# Fitting an antibody to a PadR-family regulator

One glutamate, sitting where a helix gives way to a loop, touches both chains of the starting antibody. It belongs to the target, a bacterial transcription regulator PadR N-terminal domain-containing protein, and the binder is an Fv, a pair of heavy-chain and light-chain variable domains. All structures and binding effects here are calculated, and only experiment could confirm them.

Target: MQRLTRTTTRTLVAFLEGPGSWRYGYDLMKAADISSGTLYPLLARLTDAGWLESRWEESELPGKPRRQLYRLTATGRVQARHALERAQESWLRPPRPREA

Starting antibody: VH: EVQLQESGPSLVKPSQTLSLTCSVTGDSITYKSWSWIRKFPGNKLEYMGYIDGDGNTYYHPSLKSRISITRDTSKNQYYLQLNSVTTEDTATYYCASGDLHVWGAGTTVTVSS VL: DIVLTQSPATLSVTPGDSVSLSCRASQSVLLILHWYQQKSHESPRLLIKYADTRVSGIPSRFSGSGSGTDFTLSINSVETEDFGMYFCQQGLDWLRTFGGGTKLEIK

Backbone model:
Amino acid sequence: MQRLTRTTTRTLVAFLEGPGSWRYGYDLMKAADISSGTLYPLLARLTDAGWLESRWEESELPGKPRRQLYRLTATGRVQARHALERAQESWLRPPRPREA
Amino acid sequence: EVQLQESGPSLVKPSQTLSLTCSVTGDSITYKSWSWIRKFPGNKLEYMGYIDGDGNTYYHPSLKSRISITRDTSKNQYYLQLNSVTTEDTATYYCASGDLHVWGAGTTVTVSS
Amino acid sequence: DIVLTQSPATLSVTPGDSVSLSCRASQSVLLILHWYQQKSHESPRLLIKYADTRVSGIPSRFSGSGSGTDFTLSINSVETEDFGMYFCQQGLDWLRTFGGGTKLEIK
């Protein structure tokens, strides 16, 4: 199992923040600040794991290729949250301040 | 560049229905989620709910019996209805992207006899 | 509901002062905590997303930190245009919630 990288973390967060929103790959590259060469293998792995579903946009213009849209499945939303919570337990959780 | 603009009446009488429109330019609403938020006098913000990319709706539990969010993808608009309003519904109403990163300018609605 | 508690409710400062605004969540929101500025008669303006990431065009005197339940917005050397309301907002839950706000006002 891969450890969560910064790019994977930002990608999962972008998906969690917009439940029920479809995302184009371009929007995700901007949100996660990553290249297509990093993003699309990640999307493929998440899709194969059943975390993402994909569809094609409705065709808008003749001659232009349709673009794929992605979003978390219900299973993917639960699993993404669990993965982020596990990562936080090791290094993202702030210490509680003492009350004066 | 995505822009959102609220429109609708600025004055509504108690027990009537508040109806607002959000017009979206610079992006299609068809696949994305879209939110309604309000700010009460005294600067309290309340998330009212959203409509998702499939047209499903999700509402704040305190508003669930009175609220309706709908959309018209052919007009690139989405809508808020709030039934049976009282003076406690007086607020500035905002439309926003589903992640709340982009907001409309807001429209102030007063509920008064 | 995830409750966000902001403190203090009001900060009265002189331009040039440095300040910190606190936001505490009733349960972890991971990194999905955002900071907004709202001036009179304007819509909220996103300053910091995902706890620590400044939005393009926001001055470097604004910075954010924290994760989980405890978050801070810092403003180094407050300028006159910085006076107004500041809100935190969590986006982990579909039912987004906001803090009660901190008013930054001139002393």

Residues are numbered sequentially along each chain. The light chain meets that glutamate, target Glu17, and the neighbouring helices, while the heavy chain follows the target loop from Pro19 to Trp22. Each round makes one or two swaps in the incumbent, the best design so far.

## The flanks of the interface and CDR-H3

Round 1 makes the light-chain swap Leu30Glu, which is predicted to impair binding severely. This CDR-L1 leucine lies against target Leu84, Glu85 and Gln88. Glutamate keeps only the packing with Gln88 and brings its negative charge near Glu85, so lost hydrophobic contact and repulsion probably both contribute. Leucine stays.

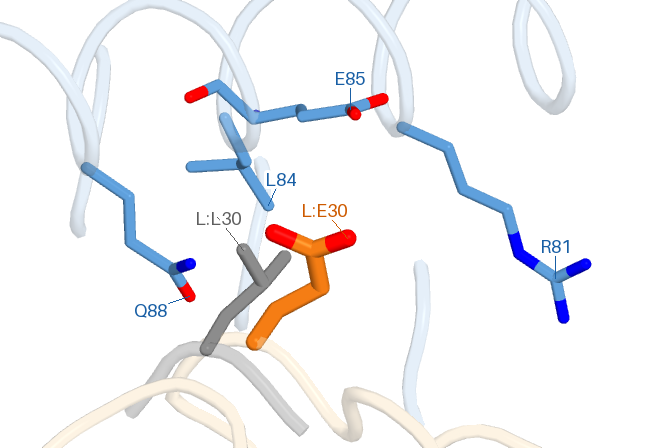
Light-chain Leu30Glu, with the old side chain in gray, the new one in orange, and target Arg81, Leu84, Glu85 and Gln88 in blue. Only one of the repeated predictions is pictured each time, with dashes for its possible hydrogen bonds; some don't hold up in repeat predictions, and the text doesn't count them.

In round 2, heavy-chain Lys32Ser ranks about level with the incumbent and is not adopted. The CDR-H1 lysine forms a salt bridge with target Asp27, whereas serine only grazes target Ser21 and Trp22. New salt bridges may compensate, joining heavy-chain Asp27 to target Arg67 and heavy-chain Asp99 to target Arg23.

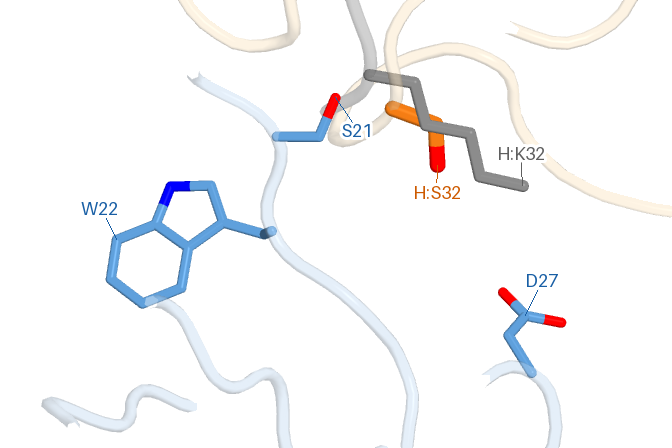
Heavy-chain Lys32Ser beside target Ser21, Trp22 and Asp27.

Heavy-chain His101Lys, in round 3, ranks worse and is dropped. Both side chains at this CDR-H3 position scarcely reach target Glu17, and lysine forms no salt bridge with it. Heavy-chain Asp54 gains one with target Arg55, so the contacts leave the decline unexplained.

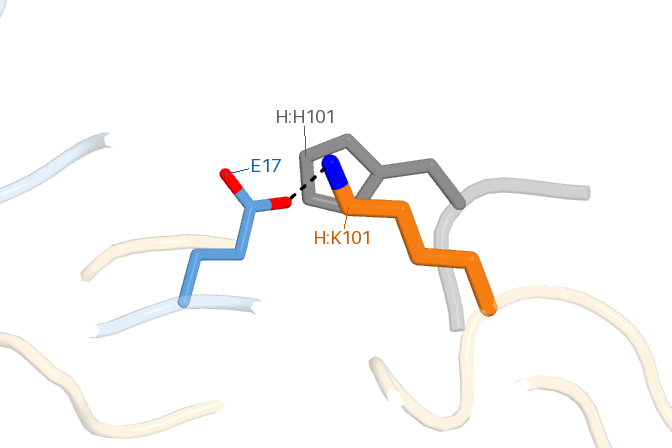
Heavy-chain His101Lys with target Glu17.

## The CDR-H2 tip and CDR-L3

Round 4 tries heavy-chain Gly53Met, and predicted binding is essentially unchanged. The CDR-H2 glycine makes a backbone hydrogen bond with target Gly20, which methionine exchanges for packing against target Trp22 and Leu69. Nearby, heavy-chain Tyr31 leaves Trp22 for target Tyr24, and heavy-chain Ser33 loses its hydrogen bond to target Pro19. Gains and losses appear to cancel, and the incumbent stands.

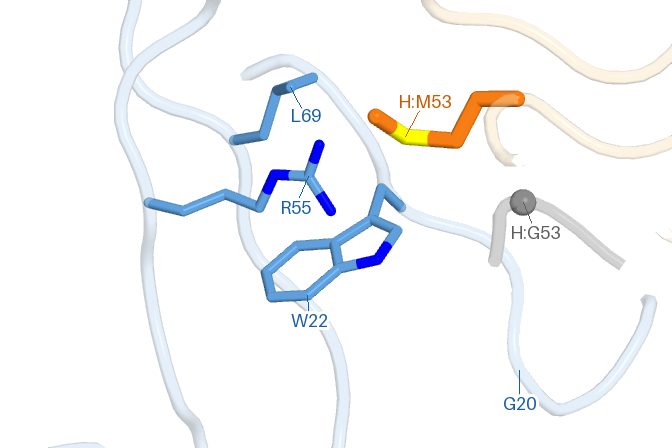
Heavy-chain Gly53Met among target Gly20, Trp22, Arg55 and Leu69.

The round 5 swap, light-chain Gly91Arg, is predicted to impair binding. Where the CDR-L3 glycine merely brushes target Leu16 and Glu17, arginine forms a salt bridge with Glu17. However, the antibody shifts, and light-chain Ile32 and heavy-chain Asp99 lose their packing against that glutamate. Fitting a large side chain into an already occupied site may cost more than the ion pair returns. Glycine is retained.

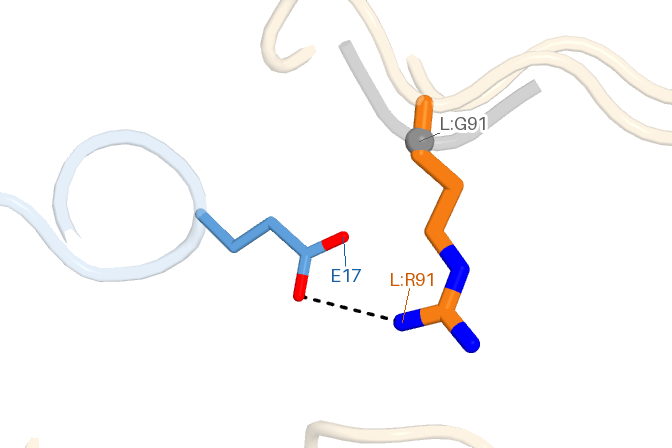
Light-chain Gly91Arg at target Glu17, with the old binder laid onto the new pose.

With heavy-chain Gly53Arg, round 6 ranks worse, leaving the incumbent in place. Arginine gives up the backbone bond to target Gly20, hydrogen-bonds to target Tyr24 and rests on Leu69. The pose moves, and heavy-chain Tyr31 loses contact with target Trp22 and Glu57. The new positive charge also lies close to target Arg55, a plausible source of the penalty.

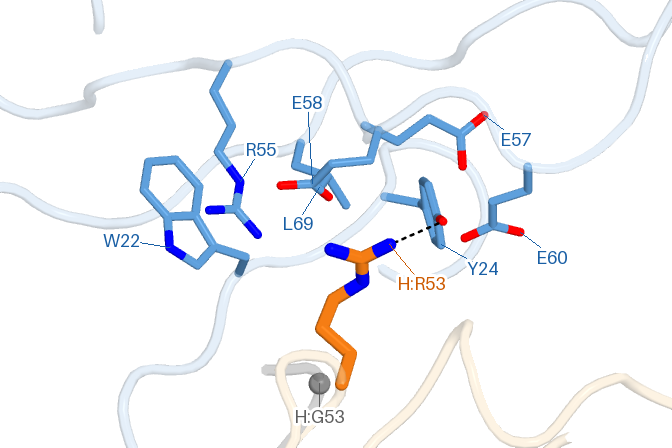
Heavy-chain Gly53Arg near target Trp22, Tyr24, Arg55 and Leu69, with the old binder superimposed on the new pose.

Round 7 introduces heavy-chain Gly53Leu, which is predicted to improve binding. In place of the Gly20 bond, leucine nestles against target Trp22, Tyr24 and Leu69. As with arginine, the pose moves and heavy-chain Tyr31 loses contacts. The salt bridge from heavy-chain Asp54 to target Arg55 appears with all three replacements, so it cannot alone explain the gain. Leucine probably suits this hydrophobic patch because it covers more of it than methionine does, without arginine's charge. This design becomes the incumbent.

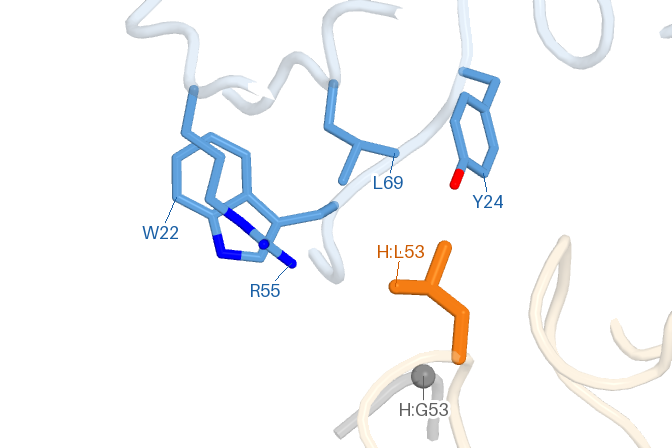
Heavy-chain Gly53Leu with target Trp22, Tyr24, Arg55 and Leu69, the old binder overlaid on the new pose.

## CDR-L2 and the target's helices

Round 8 pairs heavy-chain Tyr50Trp with light-chain Thr53Met, and the design ranks better. Tryptophan lies against target Pro19, as tyrosine does. In CDR-L2, threonine's hydrogen bond to target Arg10 gives way to methionine packing across Arg10, Ala32 and Asp33; even charged residues offer carbon surfaces to a flexible nonpolar side chain. That broader contact may help, although this round cannot separate the two swaps. Both are carried forward.

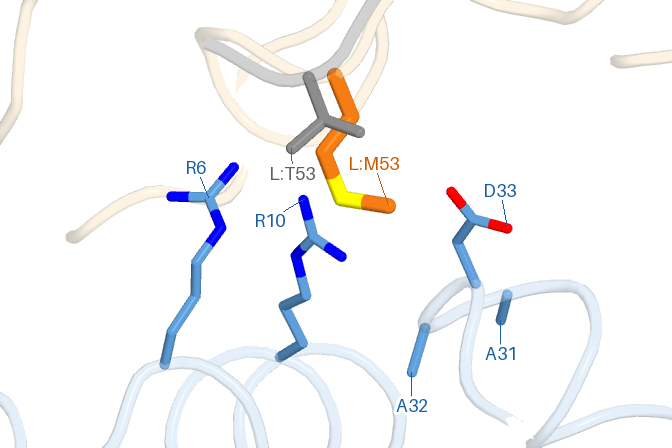
Light-chain Thr53Met among target Arg6, Arg10, Ala31, Ala32 and Asp33.

Light-chain Tyr50Leu and Gly91Arg, combined in round 9, rank far worse and are discarded. The tyrosine spans target Val13, Ala14, Glu17 and Ala31 and hydrogen-bonds to Glu17, while leucine reaches only Val13. Arginine again pairs with Glu17, but displaces the backbone bond that the glycine now makes to target Gly18. Heavy-chain Trp50 and Tyr58 also come away from target Pro19. Either swap could account for much of the damage.

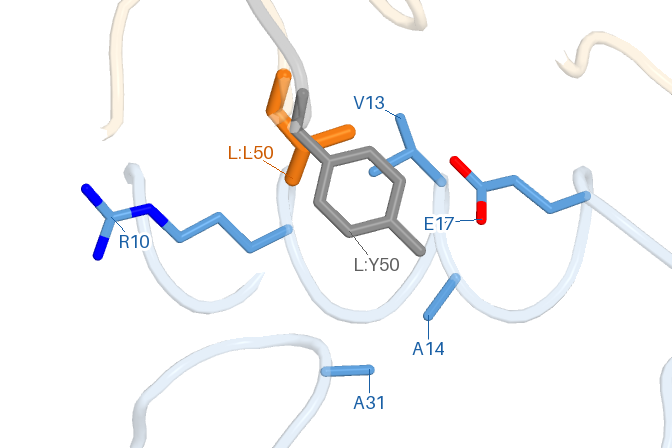
Light-chain Tyr50Leu facing target Arg10, Val13, Ala14, Glu17 and Ala31.

## CDR-H2 along the target loop

In round 10, heavy-chain Asp52Gly is predicted to impair binding and is rejected. Aspartate sits against target Ser21 and hydrogen-bonds to it, whereas glycine makes no lasting contact. The salt bridge between heavy-chain Asp54 and target Arg55 disappears too, suggesting that Asp52 helps hold CDR-H2 in position.

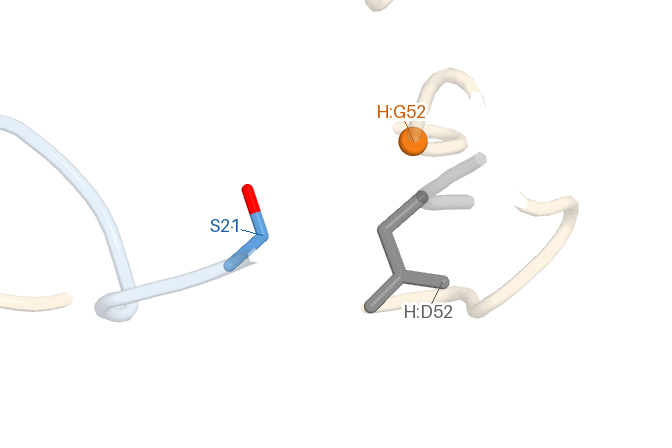
Heavy-chain Asp52Gly beside target Ser21.

Round 11 combines heavy-chain Tyr58Asn and Gly98Asp, with little effect on rank, and neither is kept. Asparagine gives up tyrosine's packing on target Pro19, and position 98 has no persistent target contact before or after. Heavy-chain Asp52 also loses its hold on target Ser21. Why these losses are tolerated is unclear, but they hint that the Ser21 contact alone does not explain round 10.

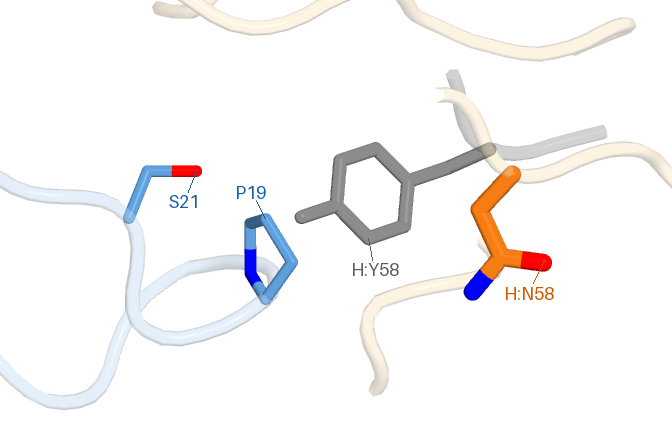
Heavy-chain Tyr58Asn with target Pro19 and Ser21.

Heavy-chain Asp54Asn and light-chain Arg96Thr enter together in round 12, and the pair ranks worse. Neutral asparagine cannot keep the salt bridge to target Arg55 and only skims that residue and Trp22. The light-chain arginine has a marginal contact with target Glu17, which threonine lacks. The lost ion pair is a reasonable suspect, though neither swap is tested alone. The incumbent holds.

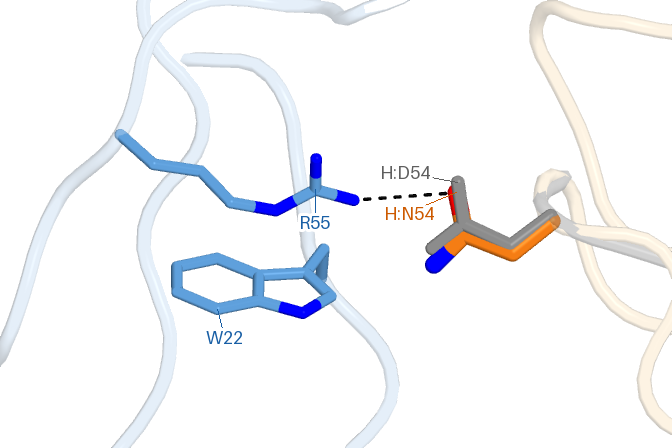
Heavy-chain Asp54Asn near target Trp22 and Arg55.

## CDR-L1 and the heavy-chain rim

For round 13, the swap is light-chain Leu31Tyr, and it is predicted to impair binding greatly. Leucine bridges target Val13 and Trp91, on separate helices. Tyrosine keeps Trp91 and adds packing and a hydrogen bond with target Gln88, but loses Val13. Across the interface, heavy-chain contacts with target Pro19 and Ser21 also vanish, so the larger ring may disturb how the antibody sits. Leucine remains.

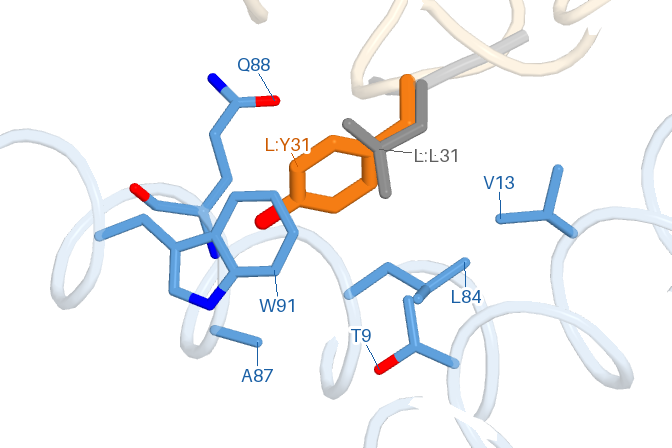
Light-chain Leu31Tyr among target Thr9, Val13, Leu84, Ala87, Gln88 and Trp91.

Round 14 joins heavy-chain Thr30Arg with the heavy-chain reversion Trp50Tyr, and the design ranks about the same. Position 30 trades a glancing contact with target Tyr24 for one with Leu61. Tyrosine keeps the packing on target Pro19 and adds a hydrogen bond to Ser21. Either aromatic residue seems to serve, which points tentatively to the methionine in round 8, although Thr30Arg clouds the comparison. The incumbent is unchanged.

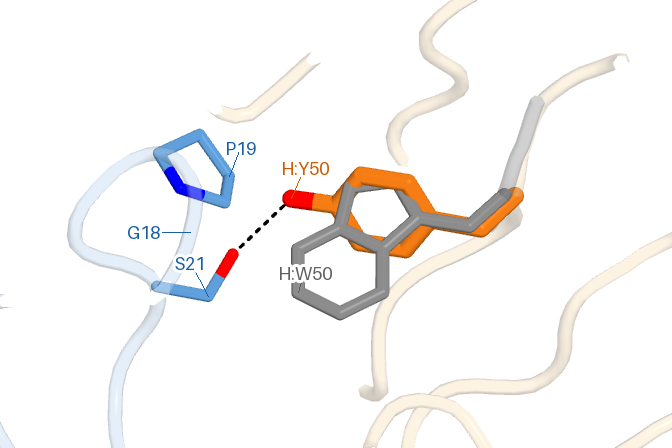
Heavy-chain Trp50Tyr alongside target Gly18, Pro19 and Ser21.

Light-chain Leu31Phe, in round 15, ranks far worse and is set aside. Phenylalanine touches both target Val13 and Trp91, just as leucine does, so neither a hydroxyl nor the loss of Val13 can explain both aromatic results. Heavy-chain Asp52 again parts from target Ser21, and light-chain Lys49 loses a hydrogen bond to the backbone of target Ala31. The likelier common cause is a rigid ring too bulky for this position.

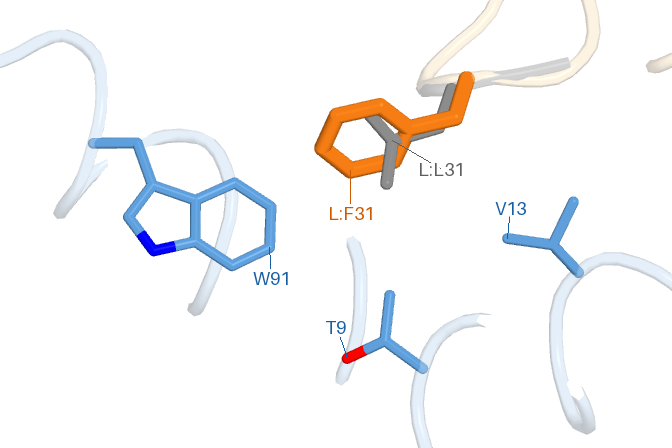
Light-chain Leu31Phe with target Thr9, Val13 and Trp91.

## The whole interface

The best design is the one from round 8, carrying heavy-chain Tyr50Trp and Gly53Leu and light-chain Thr53Met. It ranks far better than the starting antibody, and its interface is modelled with confidence.

Final antibody: VH: EVQLQESGPSLVKPSQTLSLTCSVTGDSITYKSWSWIRKFPGNKLEYMGWIDLDGNTYYHPSLKSRISITRDTSKNQYYLQLNSVTTEDTATYYCASGDLHVWGAGTTVTVSS VL: DIVLTQSPATLSVTPGDSVSLSCRASQSVLLILHWYQQKSHESPRLLIKYADMRVSGIPSRFSGSGSGTDFTLSINSVETEDFGMYFCQQGLDWLRTFGGGTKLEIK

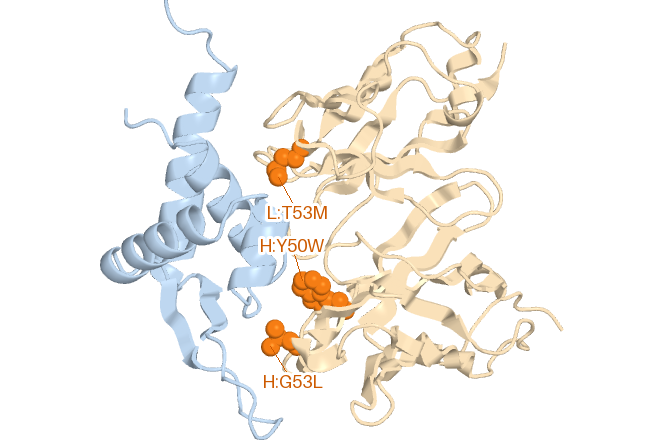
The final complex, with the target in pale blue, the antibody in pale orange and the side chains that differ from the start as orange spheres.

On the light chain, the predictions favor leucines at positions 30 and 31, against target Leu84, Val13 and Trp91. They favor designs that keep target Glu17 hydrogen-bonded to light-chain His34 and Tyr50, with glycine at light-chain position 91 meeting the target's backbone. Light-chain Met53 probably adds useful packing beside target Arg10.

On the heavy chain, they favor a branched hydrophobic residue at position 53, against target Tyr24 and Leu69. Aspartates flank it, Asp52 facing target Ser21 and Asp54 paired with target Arg55, while either tyrosine or tryptophan at heavy-chain position 50 covers target Pro19.

The swaps to avoid, by these predictions, put a like charge beside target Glu85 or Arg55, an aromatic ring at light-chain position 31, or an arginine at light-chain position 91, even though that arginine makes a salt bridge.